The target is a TusA-related sulfurtransferase from Eubacteriales, possibly a single domain of the protein. The site spans a helix and a neighbouring strand, and the binder is a 124-residue nanobody.

Target sequence: MIQRRMTLDHPIGLHDVRKVVERIKNIGEGEELVIQMSSQDSFRAEGIFSVLDKKDYQWTAKGGHDGNDYYIVARKR

Starting nanobody: QVQLVESGGGLVQPGGSLRLSCAASGFISGIATIAWFRQAPGKEREGVSWLPTIIGKTTYVDSVKDRFTISRHNANNTVYLQMNMLKPEDTAIYYCAASKEMTNSPNDSLYHYWGQGTQVTVSS

A model of the two together, with the target as the first chain:
């Protein structure tokens, strides 16, 4: 499994959802996209989940060990 | 610990409907996703539908979209799977599963709490 990473700067907004849309076009079979953001933005992540759902990506969201970071790991379904 | 108990399975004709129930008890405050899986004879277990408990929308695999609806009844910690327009290929053991992570992934290793399953048979 090959991981590709991107980081979204706090605070996340609609522009960041568009960045995710652009980036996931390049995630193929056997690859994962790891989207890192501030834990303060976790409640703003609905747009990202919605885009991943619409594009038929499976995803899992995780908090970081120290509570500062939030991660969404996505791969093509 | 979390206990999940499924019910509502049975025999139904093609085109029929069933409603499955998943009653949850125990330490449910830490559960971020409840999902339904199914396993047909000779096949791998597959994800069917996902219900986030915090934020997000319900999701479904394409093969059941517009026929199955996952929902919950807040007062009794029960999640339902309403299955309409049933087809012979829906025949399987259906499992309720829970994850501490928010996910729509079909990877069953993400789900550490599982019910015992309920049989759904769609046959003339």
């Amino acid at each position: 499994m090959i991981q590709r990473r991107m980081t979204l700067d706090h605070p996340i907004g609609l522009h960041d959802v568009r960045k995710v849309v652009e980036r996931i076009k390049n995630i193929g079979e056997g690859e994962e996209l790891v989207i890192q953001m501030s834990s303060q933005d976790s409640f703003r992540a609905e747009g990202i989940f919605s885009v991943l759902d619409k594009k038929d990506y499976q995803w899992t969201a995780k908090g970081g060990h120290d509570g500062n970071d939030y991660y969404i790991v996505a791969r093509k379904r | 610990q979390v206990q999940l108990v499924e019910s509502g399975g049975g025999l139904v004709q093609p085109g029929g409907s069933l409603r499955l129930s998943c009653a949850a008890s125990g330490f449910i405050s830490g559960i971020a996703t409840i999902a339904w899986f199914r396993q047909a004879p000779g096949k791998e277990r597959e994800g069917v539908s996902w219900l986030p408990t915090i934020i997000g929308k319900t999701t479904y695999v394409d093969s059941v979209k517009d026929r199955f609806t996952i929902s919950r009844h807040n007062a009794n910690n029960t999640v339902y799977l309403q299955m309409n327009m049933l087809k012979p290929e829906d025949t399987a053991i259906y499992y309720c599963a829970a994850s501490k992570e928010m996910t729509n992934s079909p990877n069953d290793s993400l789900y550490h709490y599982w019910g015992q399953g309920t049989q759904v048979t769609v046959s003339s």

The target's helix contributes Glu46, Phe49, Ser50 and Asp53, its strand runs from Tyr57 to Lys62, and Arg77 ends the chain. Numbering is sequential along each chain, not an antibody scheme. All structures and binding effects here come from computation, not from the bench.

Substitutions are always in the nanobody. Each design is built on and compared with the incumbent, the best sequence up to that point.

The first design is Gly56Gln + Thr59Asp in CDR2, where Gly56 grazes the target's Glu46 and Thr59 rests against its Asp53. Predicted binding is essentially unchanged, so neither is kept. Gln56 finds no lasting partner, while Asp59 forms a salt bridge with target Arg77 but sits near the like-charged Asp53. Attraction and repulsion may cancel. The nanobody's Lys57 also settles against target Ser50 and Asp53.

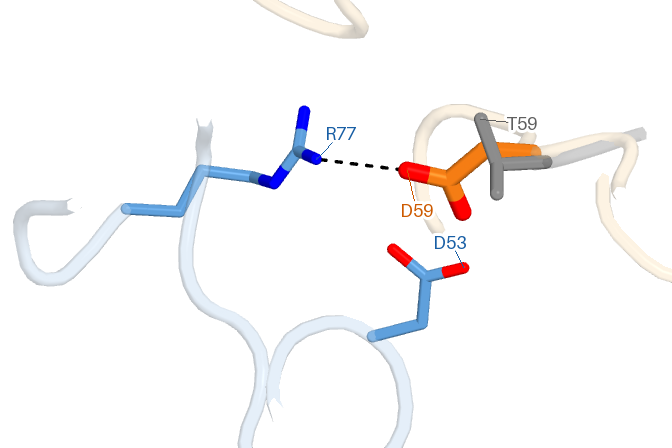
Thr59Asp beside Asp53 and Arg77, with the old side chain in gray, the new one in orange and target residues in blue. The close-ups each come from a single predicted structure, whose polar contacts are dashed; the text goes by what most predictions agree on, which may be fewer bonds.

Pro106Leu replaces a CDR3 proline that leans on the target's Gln58. The substitution is expected to reduce affinity and is dropped. The complex cannot be modelled reliably, so there are no contacts to read, but leucine may be too bulky here.

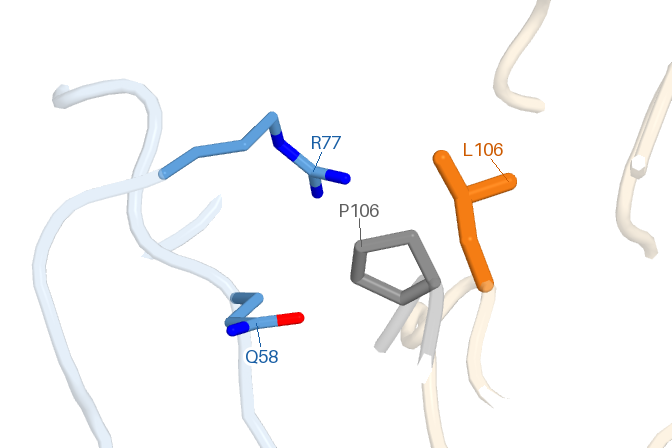
Pro106Leu with target Gln58 and Arg77.

Next is Asn104Phe, also in CDR3. The asparagine hydrogen bonds to the target's Asp53 and to the backbone of Tyr57 and Trp59, and lies against Gln58 and Trp59. Its own backbone bonds to Trp59 and Arg77. The modelled interaction gets much weaker, with no dependable binding geometry. A phenyl ring cannot replace the amide's hydrogen bonds and probably crowds this polar spot.

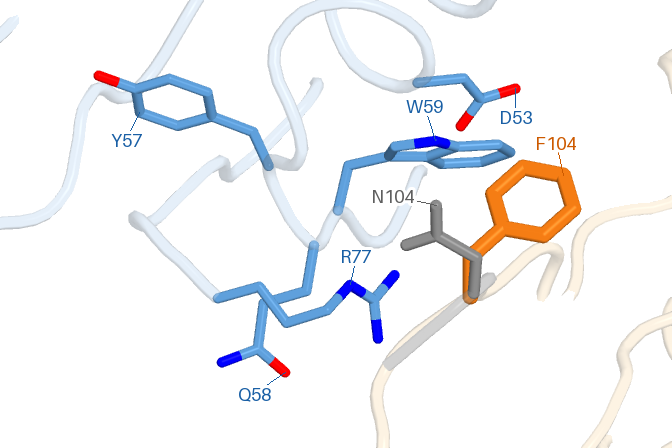
Asn104Phe laid onto the earlier pose, with target Asp53, Tyr57, Gln58, Trp59 and Arg77.

Glu101Thr + Ser105Ile changes two CDR3 residues: Glu101 lies against target Thr60 and Lys62, and Ser105 hydrogen bonds to target Gln58. This design is predicted to bind more weakly, and its placement is uncertain. Losing the acid near Lys62 or the serine hydroxyl could each be responsible.

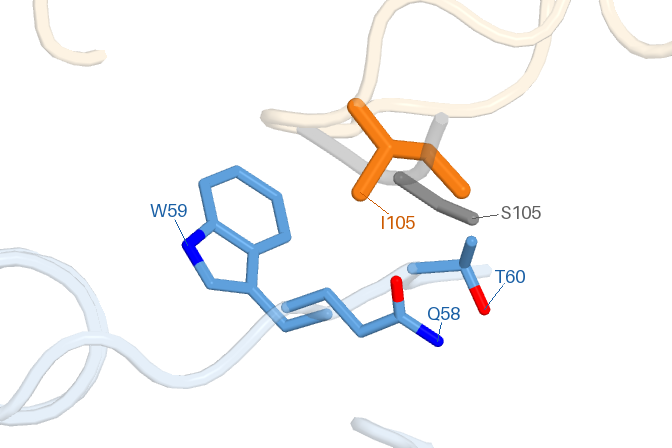
Ser105Ile with target Gln58, Trp59 and Thr60.

Pro106Ser returns to the proline resting on the target's Gln58. Predicted binding is stronger, and this becomes the incumbent. The backbone of Ser106 now hydrogen bonds to Gln58, plausibly because serine has the amide NH that proline lacks. The gain comes even though nanobody Ile55 loses touch with target Phe49, and Glu101 with target Lys62.

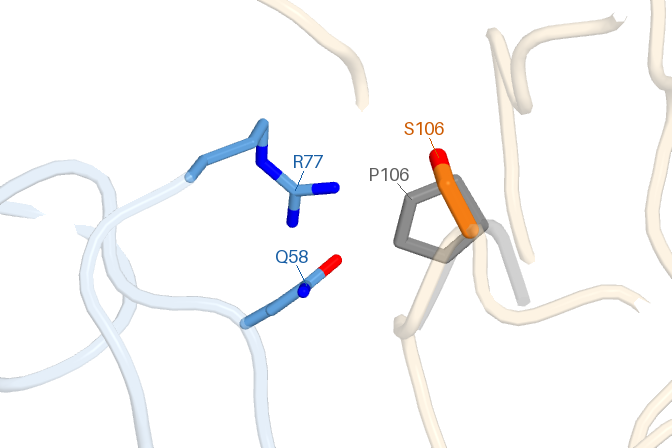
Pro106Ser with target Gln58 and Arg77.

Ser105Arg alters the adjacent serine, which in the new incumbent sits against target Gln58. It is expected to reduce affinity sharply, and no trustworthy complex emerges. A long, charged side chain probably does not fit so close to the strand.

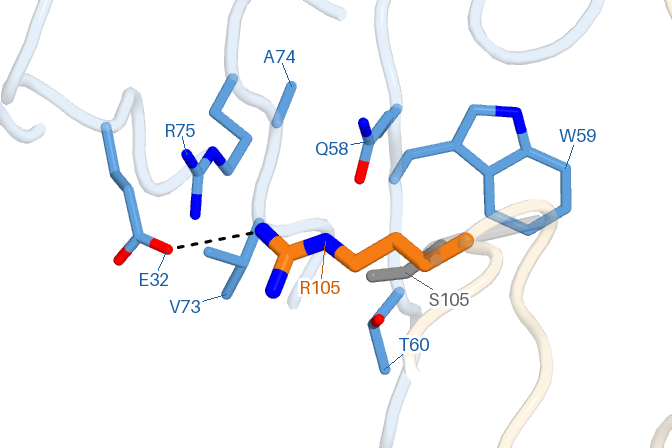
Ser105Arg with target residues including Glu32, Gln58, Thr60 and Arg75.

In Gly56Asn + Thr103Tyr, the glycine only brushes target Glu46, whereas CDR3's Thr103 hydrogen bonds to the target's Trp59 backbone and to Thr60, which it also rests against. Predicted binding is far weaker, without a reliable structure. The tyrosine is the likelier culprit, since it cannot put a hydroxyl where threonine does, but the two substitutions are not separated.

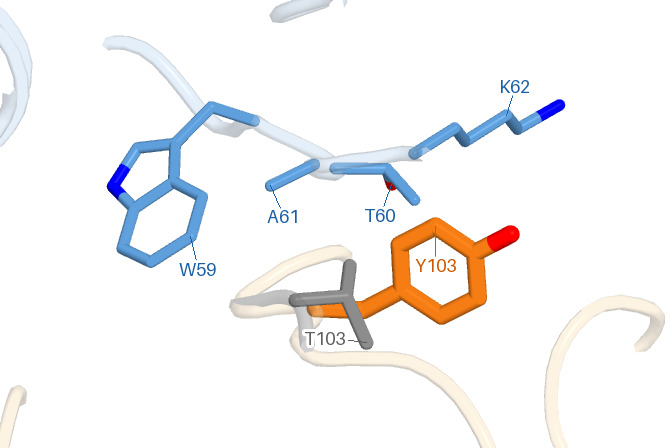
Thr103Tyr laid onto the earlier pose, with target Trp59, Thr60, Ala61 and Lys62.

Asn104Trp + Ser106Tyr replaces the asparagine bonded to target Asp53, Trp59 and Arg77, and the serine whose backbone bonds to target Gln58. The pair is predicted to bind much more weakly and cannot be placed with confidence. Two large rings may overfill this stretch, besides removing the asparagine's amide.

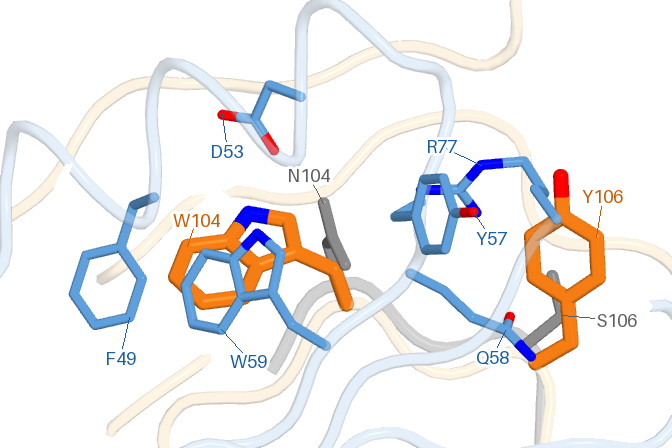
Asn104Trp + Ser106Tyr laid onto the earlier pose, with target residues including Asp53, Gln58, Trp59 and Arg77.

Lys57Ser + Asn104Val combines a CDR2 position in light contact with target Glu46 and Ser50 with that same hydrogen-bonding asparagine. The modelled interaction gets far weaker, leaving no credible arrangement to inspect. Valine is small, which hints that polarity matters at 104 as well as size, though losing the lysine may contribute.

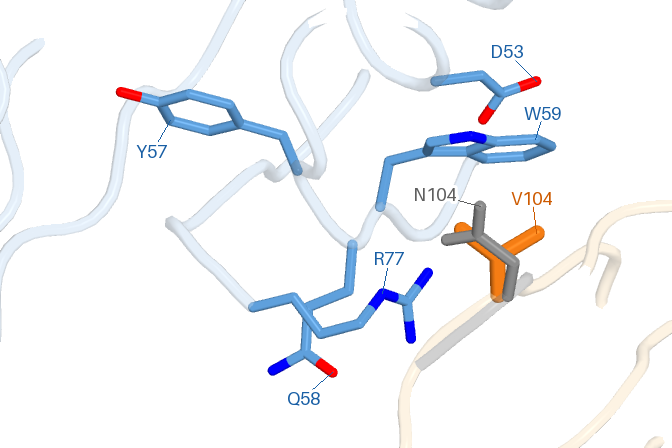
Asn104Val laid onto the earlier pose, with target Asp53, Tyr57, Gln58, Trp59 and Arg77.

Thr103Ile + Asn104Asp changes both the threonine bonded to target Trp59 and Thr60 and the asparagine bonded to target Asp53 and Trp59. Predicted binding is much weaker, and the binding mode is unresolved. The shapes are similar, but isoleucine has no hydroxyl, and aspartate would face Asp53 with a like charge in place of a donor. Either could be enough.

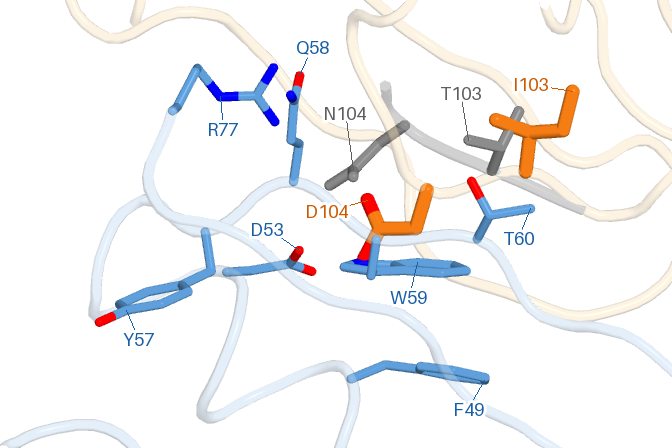
Thr103Ile + Asn104Asp laid onto the earlier pose, with target residues including Asp53, Trp59, Thr60 and Arg77.

Thr103Asp changes only the threonine, with its bonds to the target's Trp59 backbone and Thr60. It is expected to reduce affinity greatly, and the model yields no firm complex. Polarity alone seems insufficient: the position probably needs a compact, neutral side chain that can donate a hydrogen bond.

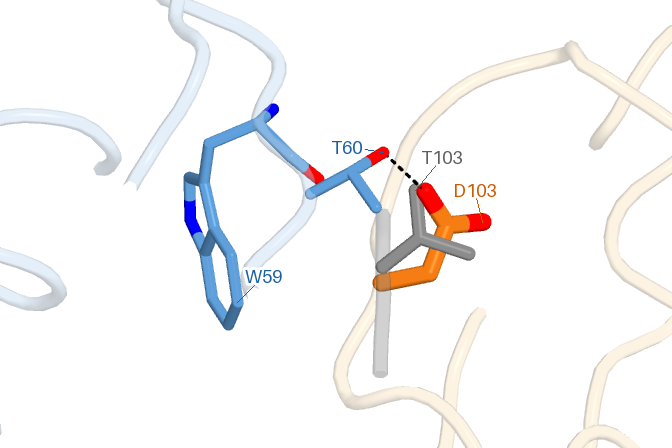
Thr103Asp with target Trp59 and Thr60.

Ser106Ile swaps the serine whose backbone bonds to target Gln58. The modelled interaction gets weaker, so serine stays. The backbone bond survives, and nanobody Pro52, Ile55 and Lys57 gain contact with target Trp59, Phe49 and Ser50 respectively, but Ser105 comes away from Gln58. Together with the leucine result, this suggests that a free NH is not enough and that 106 should also be small or polar.

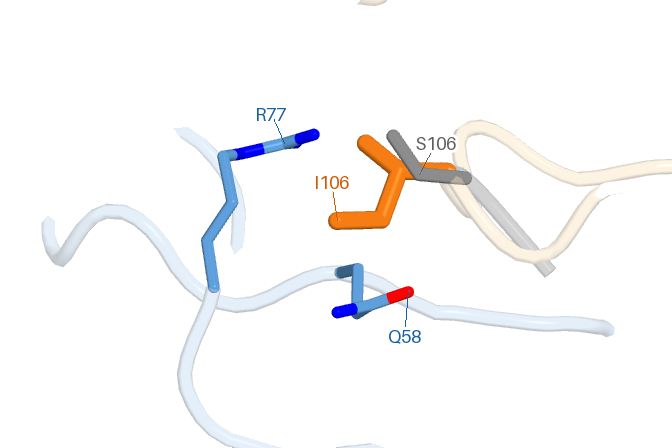
Ser106Ile with target Gln58 and Arg77.

Then comes Ile55Leu + Met102Leu. Ile55 in CDR2 has no stable contact in the incumbent, while Met102 in CDR3 lies on target Phe49 and Trp59 and pairs backbone to backbone with Ala61. This design is predicted to bind more tightly and takes over as incumbent. Leu102 keeps those interactions and also nestles against Ala61, whereas Leu55 still has no regular partner. A snugger fit on the aromatic patch is possible, but the credit cannot be assigned.

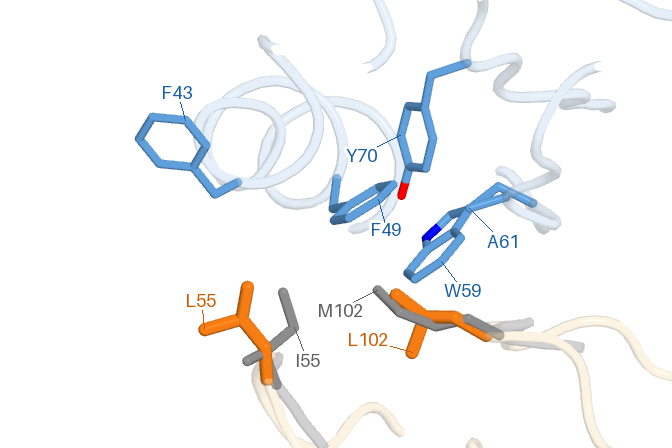
Ile55Leu + Met102Leu with target Phe43, Phe49, Trp59, Ala61 and Tyr70.

Pro52Ile + Glu101Asp changes a CDR2 proline with no persistent contact and the glutamate resting on target Thr60. The pair is expected to enhance affinity, and both are carried forward. The new contacts are faint: Ile52 with target Trp59, and Asp101 with target Thr60 and Ala61. More happens nearby, as nanobody Leu55 and Lys57 reach target Phe49 and Lys57 forms a salt bridge with Asp53, although framework Val61 leaves target Arg77. CDR2 may be seating better against the helix.

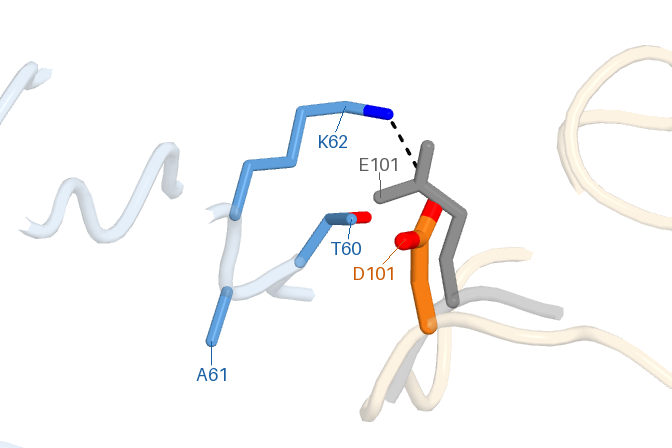
Glu101Asp with target Thr60, Ala61 and Lys62.

Leu102Met reverses an earlier substitution, at the leucine covering target Phe49 and Trp59 and backbone-paired with Ala61. Predicted binding is about the same, and leucine remains. Methionine makes those contacts and also rests on Ala61, so either hydrophobic side chain seems to serve. The earlier gain may therefore owe something to Leu55, though the background has since changed.

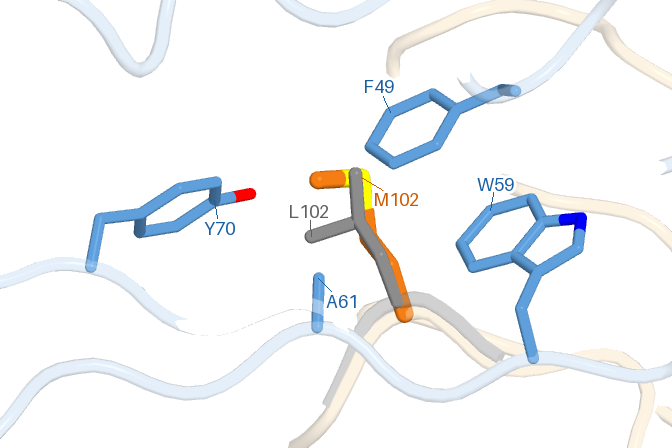
Leu102Met with target Phe49, Trp59, Ala61 and Tyr70.

Ile54Ser + Leu110Val involves a CDR2 isoleucine with no consistent contact and a CDR3 leucine lying against target Thr60. The modelled interaction gets stronger, making this the incumbent. Ser54 has no steady partner either, Val110 only skims Thr60, and nanobody Lys57 slips off target Phe49. The contacts do not explain the improvement.

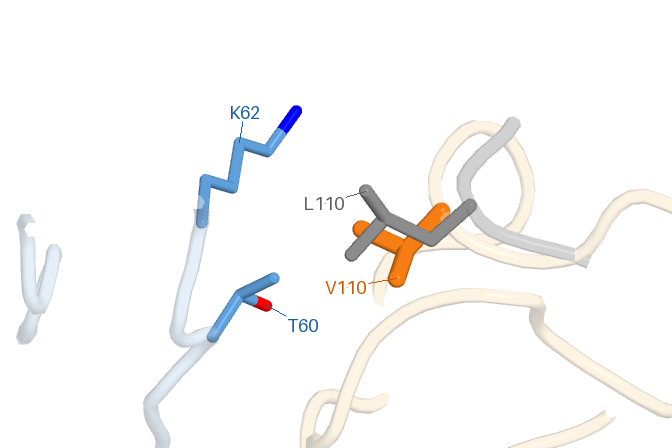
Leu110Val with target Thr60 and Lys62.

Leu55Asn + Asn104Leu exchanges the leucine now on target Phe49 and the asparagine bonded to target Asp53, Trp59 and Arg77. The design is predicted to bind far more weakly, with no convincing complex, and is discarded. It puts a polar group at a hydrophobic contact and a hydrophobic group at a polar one, and both may cost something.

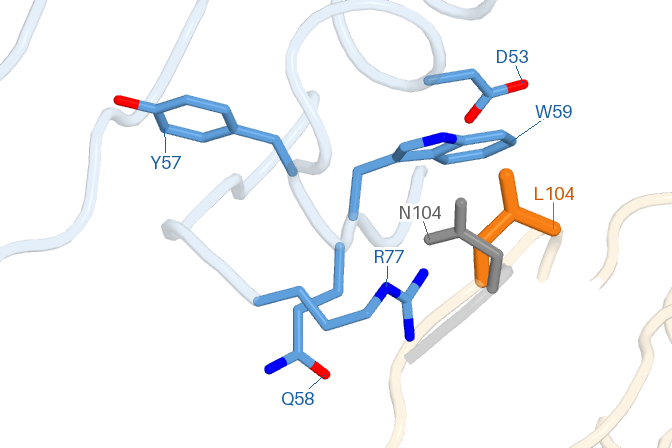
Asn104Leu laid onto the earlier pose, with target Asp53, Tyr57, Gln58, Trp59 and Arg77.

The best design overall carries Pro52Ile + Ile54Ser + Ile55Leu + Glu101Asp + Met102Leu + Pro106Ser + Leu110Val. Its interface is modelled with confidence, and its predicted binding is far stronger than the starting nanobody's.

Final nanobody: QVQLVESGGGLVQPGGSLRLSCAASGFISGIATIAWFRQAPGKEREGVSWLITSLGKTTYVDSVKDRFTISRHNANNTVYLQMNMLKPEDTAIYYCAASKDLTNSSNDSVYHYWGQGTQVTVSS

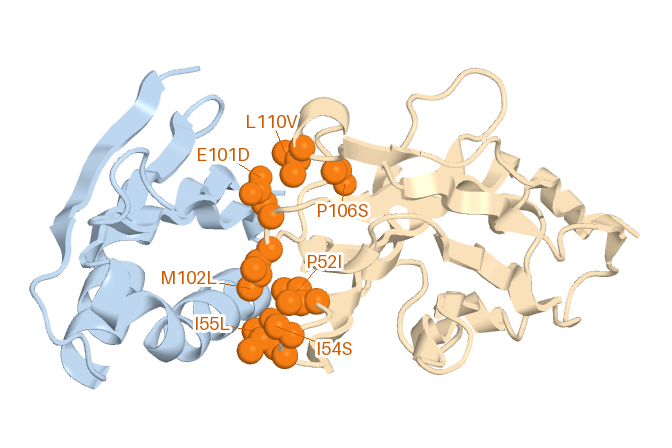
The whole final complex, with the target in pale blue, the nanobody in pale orange and side chains that differ from the start as orange spheres.

The predictions favor a binder that lays CDR3 along the target's Gln58 to Ala61 strand, with backbone pairing and short polar side chains. Keep Asn104 for target Asp53 and the Trp59 backbone, and Thr103 for that backbone and Thr60. Every design replacing either has much weaker predicted binding, although only Asn104Phe and Thr103Asp were tested alone. Position 102 suits leucine or methionine over target Phe49 and Trp59, and positions 105 and 106 suit serines next to target Gln58.

In the final model, CDR2 supports this core with Ile52 on target Trp59, Leu55 on Phe49, Trp50 on Arg77 and Lys57 paired with Asp53, though none of these was tested alone. The predictions argue against bulky or hydrophobic residues from 103 to 106, an acid at 103, and arginine at 105.